A leucine on one helix of dCMP deaminase from Katanobacteria sits at the middle of the site considered here. Around it lie arginines, a lysine, an aspartate and an asparagine, while a tryptophan near the end of the chain forms one flank. The binder is a helical miniprotein of 88 residues. All structures and outcomes below are computed, and none has been checked by experiment.

Target sequence: MSSCTKADIGYMRRACLLCDNSKCGYKTGCVVVKEGKVVAESWNETLPGEVYCQNGECVREKEGLRGGKDIHKVCSIHAEASCIAQCAKAGLSVQDAAVYVSTFPCIICARLLAKSGIAKLFFMAEYPGGREAQSLLVNNDVKVIHITKELVWGKQS

Starting binder: MREELKRQVREAFDRVAETVPDPTIARLVRLVAGYFLAEGPEDIEFFKADMAILARQVRNRSSPETYERFARRLAEALELAERLSRER

Predicted structure:
Amino acid sequence: MSSCTKADIGYMRRACLLCDNSKCGYKTGCVVVKEGKVVAESWNETLPGEVYCQNGECVREKEGLRGGKDIHKVCSIHAEASCIAQCAKAGLSVQDAAVYVSTFPCIICARLLAKSGIAKLFFMAEYPGGREAQSLLVNNDVKVIHITKELVWGKQS
Amino acid sequence: MREELKRQVREAFDRVAETVPDPTIARLVRLVAGYFLAEGPEDIEFFKADMAILARQVRNRSSPETYERFARRLAEALELAERLSRER
Repeated sequence: MSSCTKADIGYMRRACLLCDNSKCGYKTGCVVVKEGKVVAESWNETLPGEVYCQNGECVREKEGLRGGKDIHKVCSIHAEASCIAQCAKAGLSVQDAAVYVSTFPCIICARLLAKSGIAKLFFMAEYPGGREAQSLLVNNDVKVIHITKELVWGKQS
Repeated sequence: MREELKRQVREAFDRVAETVPDPTIARLVRLVAGYFLAEGPEDIEFFKADMAILARQVRNRSSPETYERFARRLAEALELAERLSRER
């Protein structure tokens, strides 16, 4: 664990547990930590008034879209964006925060995170389409740290 | 002593998981309790937060009657976990 602490693993586990609040086929969870406190947590979900995913219908499934492709065609706010929006609504700066995401962010969310002033991004699962956003995050002084599934859950027999 | 209380906590959370109809969530209740028992008292805050997340998921996926049984057992199990965290 030369790159993460026991607390980091705990926050990643929390982000992974939040995934199951999502009704989307592509479940993601996010936790934002500043000064040892969780300041935001979320999952991908539709906002009130959105009609996507009602009655079991999913726009991406109906159009045959894969994760990582046509990311502008989504029916839900991403977990990362929701967390940043929650902080903004509360008047809380995410400057120097640590962000824990269950799945590596898409390019749109990576831009948001890079601009937000966070110090660290922890992820567990790879995003479909690869990690094309990693250089953008690193070039904006965001440390990107992988926490393996085995570190979060251990070897389960 | 402390080892007996750990056993009681484990048993209590196994009984919590038995009320959960979704097998994925039931397994997570057991796993999260296992990590708490292995880690120590600073983990009581993480543990309670994790259980609150799982409780919401049980509520969203269960009948009100099933959720009520789960919630009663969870409250009792958490009281034991809090005692364990103080015994350090």

The central leucine is the target's Leu17, and the binder meets it with its second and third helices. Each round introduces one or more mutations into the incumbent, the best design so far, and compares the result with it.

Round 1 puts asparagine in place of Gln57, which is predicted to reduce binding. On the binder's third helix, the glutamine hydrogen-bonds to the target's Asn21 and the backbone of Leu17, and rests against Asp20. Asparagine keeps the amide but is a carbon shorter, so it may not reach these partners. The variant has no reliable placement on the target.

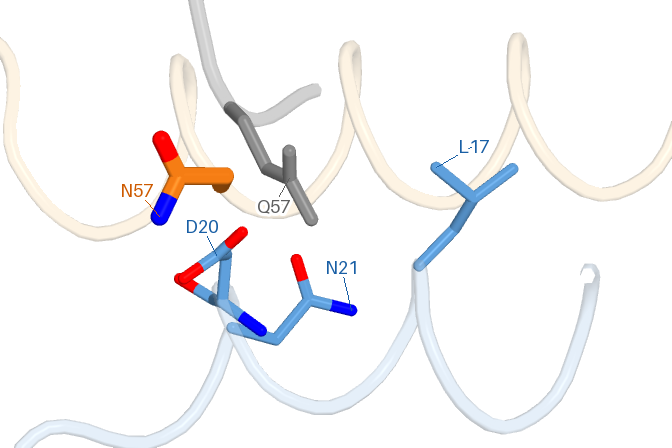
Asparagine (orange) in place of Gln57 (gray), overlaid on the earlier pose, with the target's Leu17, Asp20 and Asn21 (blue). Throughout, dashed lines are the polar contacts of just the one model drawn; some don't hold up in repeat predictions, and the text doesn't count them.

Round 2 tries methionine in place of Ile53, and the incumbent is expected to remain the better binder. This third-helix isoleucine nestles among the target's Arg14, Leu17 and Leu18. Methionine is also hydrophobic, but it is unbranched and flexible, and perhaps fills the space less snugly. How the variant would dock is uncertain.

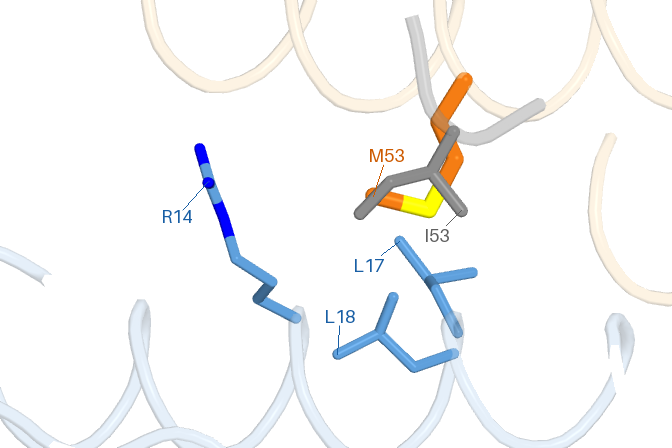
Methionine in place of Ile53, with the target's Arg14, Leu17 and Leu18.

In round 3, arginine in place of Val32 hurts predicted binding. The valine projects from the second helix onto the target's Leu17. A long, charged side chain probably suits that small nonpolar contact poorly, especially with the target's Arg13 nearby, though no dependable pose emerges to confirm this.

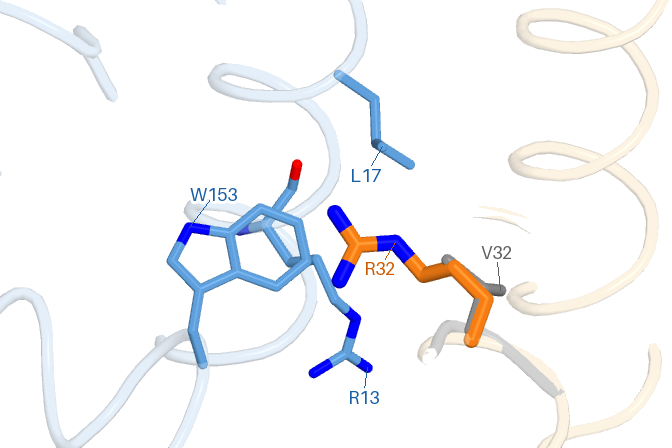
Arginine in place of Val32, overlaid on the earlier pose, with the target's Arg13, Leu17 and Trp153.

Round 4 introduces serine in place of Gln57 and lowers predicted binding. The complex cannot be modelled with confidence. Serine can form hydrogen bonds, but it is shorter even than asparagine. The two results suggest that polarity is not enough without the length to reach the target's Asn21 and Leu17 backbone.

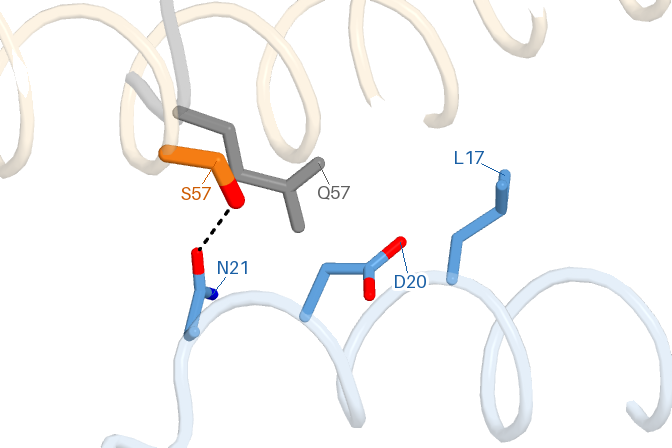
Serine in place of Gln57, with the target's Leu17, Asp20 and Asn21.

With asparagine in place of Ile53 in round 5, the incumbent is predicted to bind better than the variant, whose position is unresolved. An amide against the target's Leu17 and Leu18 would give up water with few hydrogen bonds in return. Alongside the methionine result, this implies that both shape and hydrophobicity count here.

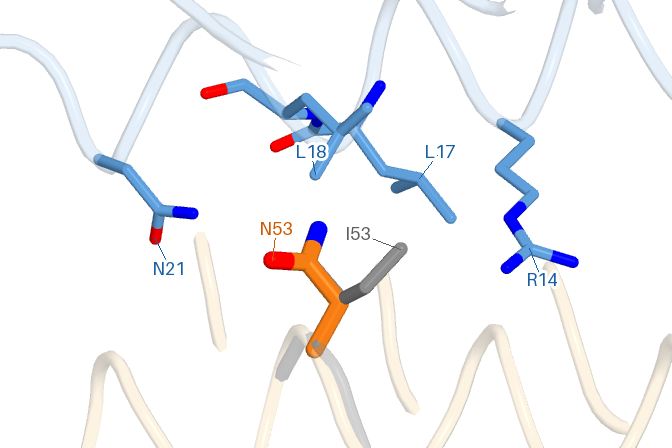
Asparagine in place of Ile53, overlaid on the earlier pose, with the target's Arg14, Leu17, Leu18 and Asn21.

In round 6, phenylalanine in place of Val32 is computed to harm binding. The ring preserves the nonpolar character of the contact with the target's Leu17, yet yields no convincing complex. Since arginine and phenylalanine are both much larger than valine, lack of room is the simplest shared explanation.

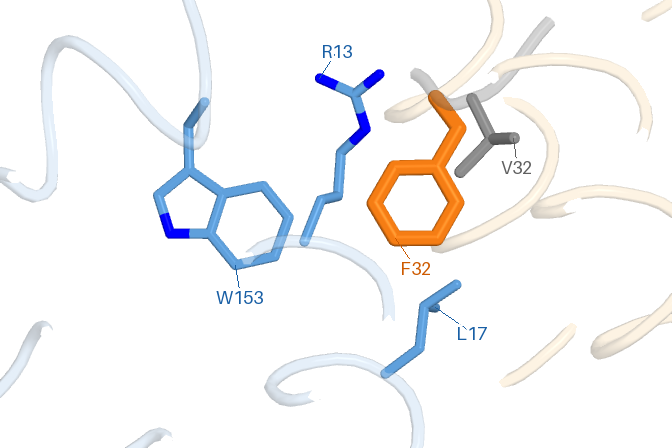
Phenylalanine in place of Val32, with the target's Arg13, Leu17 and Trp153.

Round 7 combines methionine in place of Leu54 with phenylalanine in place of Arg61, and the pair weakens predicted binding. On the third helix, Leu54 only grazes the target's Leu17, while Arg61 hydrogen-bonds to the backbone of Asp20. A phenyl ring cannot supply that bond, but the variant's pose is uncertain and neither mutation can be blamed alone.

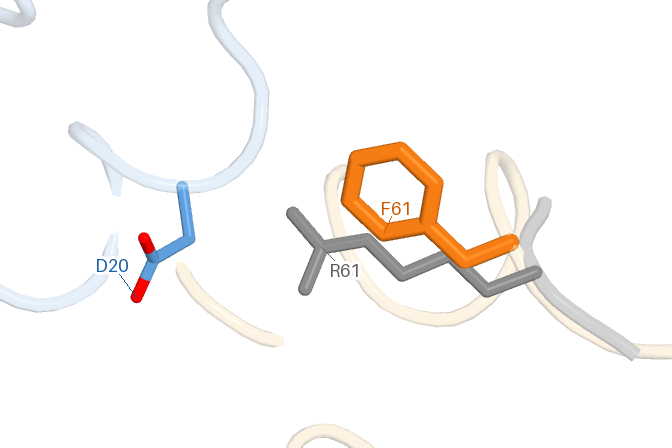
Phenylalanine in place of Arg61, overlaid on the earlier pose, with the target's Asp20.

Round 8 brings glutamate in place of Leu31 and tyrosine in place of Phe46, leaving the incumbent the stronger binder by prediction. The second-helix leucine lies against the target's Trp153 and Gln156, and the third-helix phenylalanine covers Ala7, Gly10 and Tyr11. A charge could spoil the former contact, or a hydroxyl could crowd the latter. The variant finds no trustworthy arrangement, and the two effects cannot be separated.

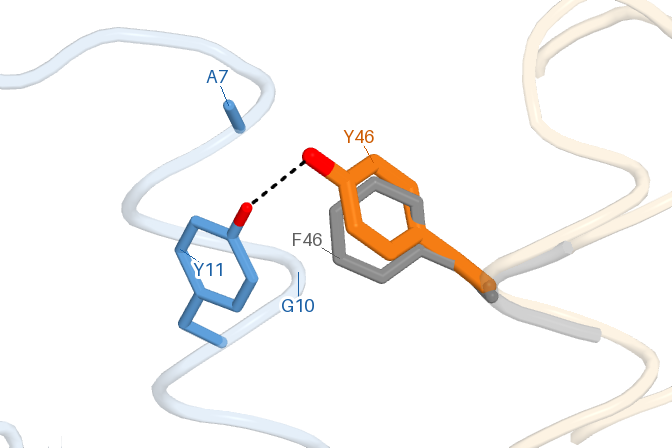
Tyrosine in place of Phe46, with the target's Ala7, Gly10 and Tyr11.

In round 9, isoleucine in place of Leu28 together with valine in place of Ile53 is unfavorable for modelled binding. Both original residues press on the target's Leu17, Leu28 doing so from the second helix. Shifting a branch at one position and removing a carbon at the other may loosen this packing, but the docking is too uncertain to show it, and either mutation could be responsible.

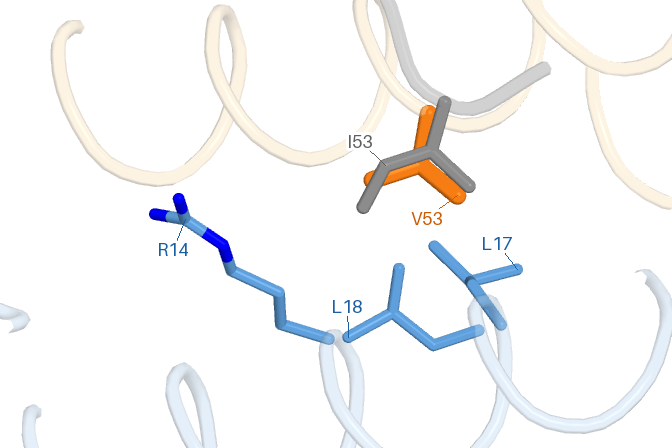
Valine in place of Ile53, with the target's Arg14, Leu17 and Leu18.

Round 10 tests glutamine in place of Leu54, which reduces predicted binding and leaves no well-defined complex. The leucine's faint contact with the target's Leu17 hardly explains this. It may instead help to hold the binder's own helices together, a role a polar residue would fill poorly.

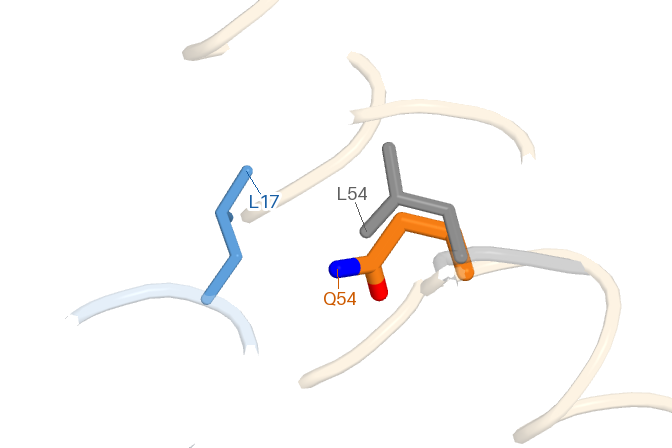
Glutamine in place of Leu54, with the target's Leu17.

Given leucine in place of Ala49 in round 11, the variant is expected to bind less well than the incumbent. The alanine, on the third helix, just brushes the target's Arg14. An apparent gap need not be usable space, and leucine may obstruct the approach of the helices, although the variant cannot be placed securely enough to tell.

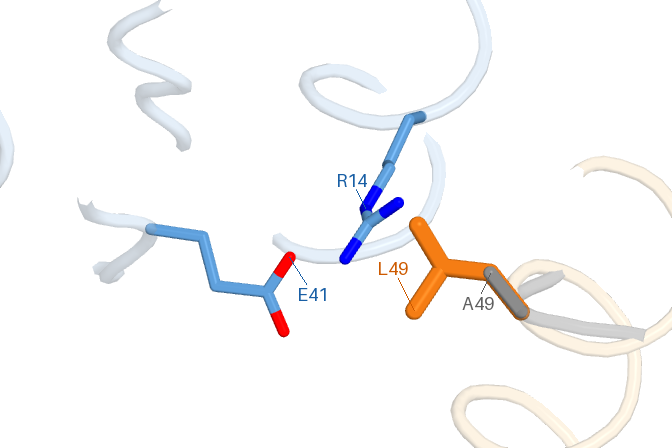
Leucine in place of Ala49, overlaid on the earlier pose, with the target's Arg14 and Glu41.

In round 12, phenylalanine in place of Glu39 greatly helps predicted binding, and the variant becomes the incumbent. The second-helix glutamate hydrogen-bonds through its backbone to the target's Lys6, whereas the phenylalanine lies against Gly154. Elsewhere, the binder's Ile25 comes to rest on the target's Asp20, and its Tyr35 loses hydrogen bonds to the backbone of Trp153 and Gly154. These exchanges do not obviously account for so large a gain, which might owe as much to removing the glutamate as to adding the ring.

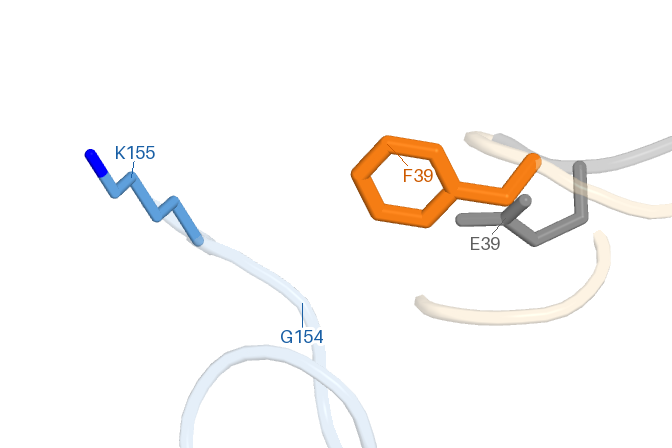
Phenylalanine in place of Glu39, with the old binder overlaid on the new pose and the target's Gly154 and Lys155 shown.

Round 13 places glutamine in the position of Asp43 and diminishes predicted binding. From a binder loop, the aspartate sits against the target's Lys6 and forms a salt bridge with it. Neutral glutamine only skims Lys6 and Arg13, so the lost charge pairing is the likely cost. Asp43 stays.

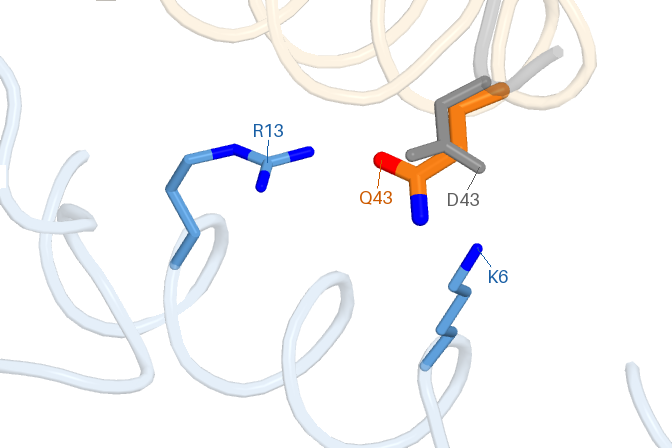
Glutamine in place of Asp43, with the target's Lys6 and Arg13.

With asparagine in place of Phe39 in round 14, the incumbent is predicted to be outperformed, and the variant succeeds it. The contact with the target's Gly154 gives way to a slight touch on Lys6, while the binder's Leu54 settles against Leu17. The ring is therefore dispensable. Both residues that improve on glutamate are uncharged, which suggests that shedding the acid matters, and asparagine may better suit a position with little to pack against.

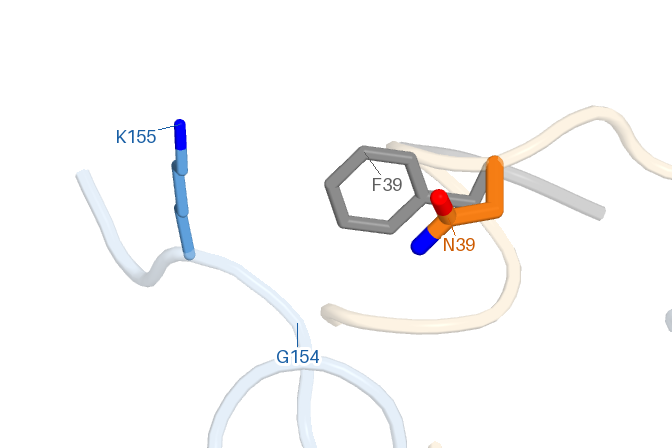
Asparagine in place of Phe39, with the target's Gly154 and Lys155.

In round 15, glutamate in place of Gln8 is roughly neutral for predicted binding. Neither side chain makes lasting contact with the target from this position on the first helix. The binder's Leu54 loses its packing on the target's Leu17, apparently at little cost. The incumbent keeps Gln8.

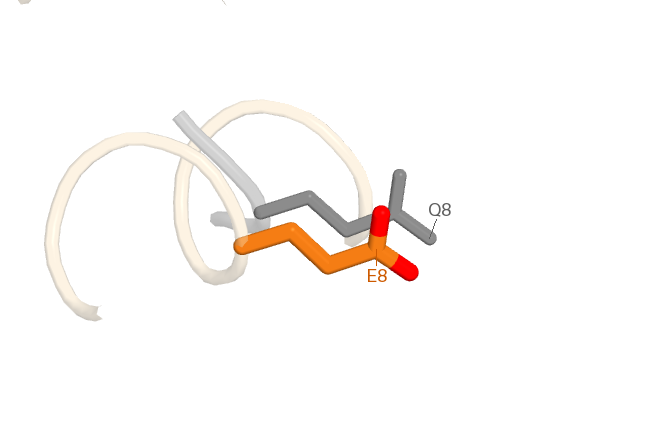
Glutamate in place of Gln8, with no target residue near enough to be drawn.

Round 16 pairs asparagine in place of Leu28 with arginine in place of Leu31, which boosts predicted binding, and both are carried forward. Asn28 retains the leucine's contact with the target's Leu17 and adds a hydrogen bond to Asp20. Leu31 in the incumbent lies against the target's Gln156, whereas Arg31 rests on Trp153, whose aromatic face suits a long, positively charged side chain. These gains seem to outweigh the packing lost by the binder's Ile25 and Gln57 on Asp20 and by its Leu54 on Leu17. Neither mutation is tested alone, so the credit belongs to the pair.

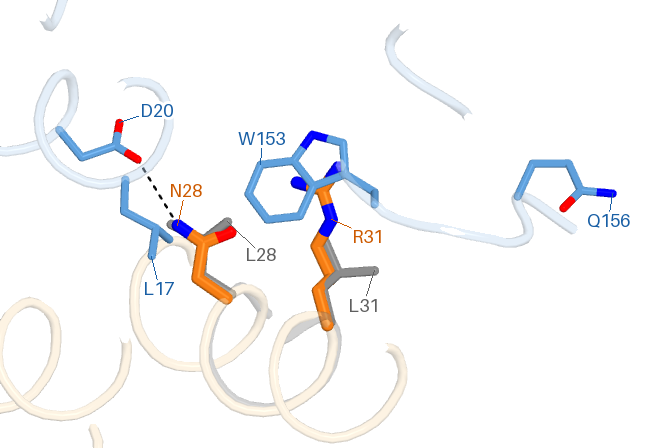
Asparagine in place of Leu28 and arginine in place of Leu31, with the target's Leu17, Asp20, Trp153 and Gln156.

The best design overall thus carries Asn28, Arg31 and Asn39. It is predicted to bind far better than the starting binder, and its interface is modelled with confidence.

Final binder: MREELKRQVREAFDRVAETVPDPTIARNVRRVAGYFLANGPEDIEFFKADMAILARQVRNRSSPETYERFARRLAEALELAERLSRER

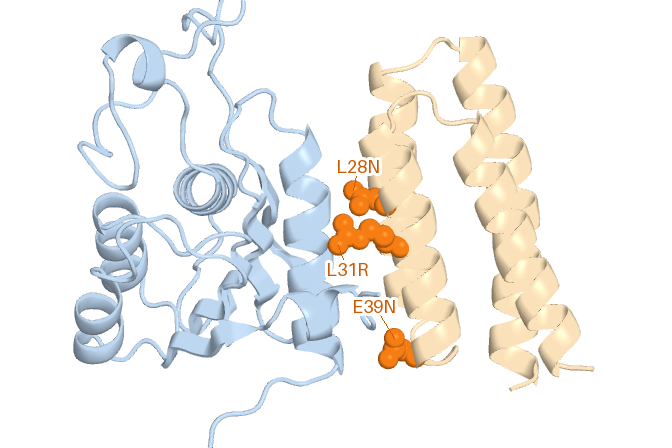
The whole final complex, with the target in pale blue, the binder in pale orange and the side chains that differ from the start as orange spheres.

The predictions favor a closely fitted nonpolar center around the target's Leu17, with a small valine at binder position 32 and isoleucine at 53. They also favor keeping Ala49 small and Leu54 hydrophobic. In the final model, the binder's Phe46 covers the target's Ala7, Gly10 and Tyr11, and its Tyr35 lies across Arg13, Val152, Trp153 and Gly154, although neither ring is varied on its own.

Around that center, the predictions favor polar side chains matched to their partners. Position 57 calls for the reach of glutamine toward the target's Asn21 and Leu17 backbone, with Arg61 bonding to the backbone of Asp20. Asn28 and Arg31 together serve the target's Asp20 and Trp153. Acidic binder residues meet the basic ones: Asp50 pairs with the target's Arg13, and Lys6 pairs with the loop, through Asp43 in earlier models and Glu42 in the final one. Position 39 does best with a small, neutral amide. The changes to avoid, on these predictions, are added bulk at 32 or 49, a reshaped or polar side chain at 53, a polar one at 54, a shorter one at 57, loss of the charge at 43 and a return to glutamate at 39.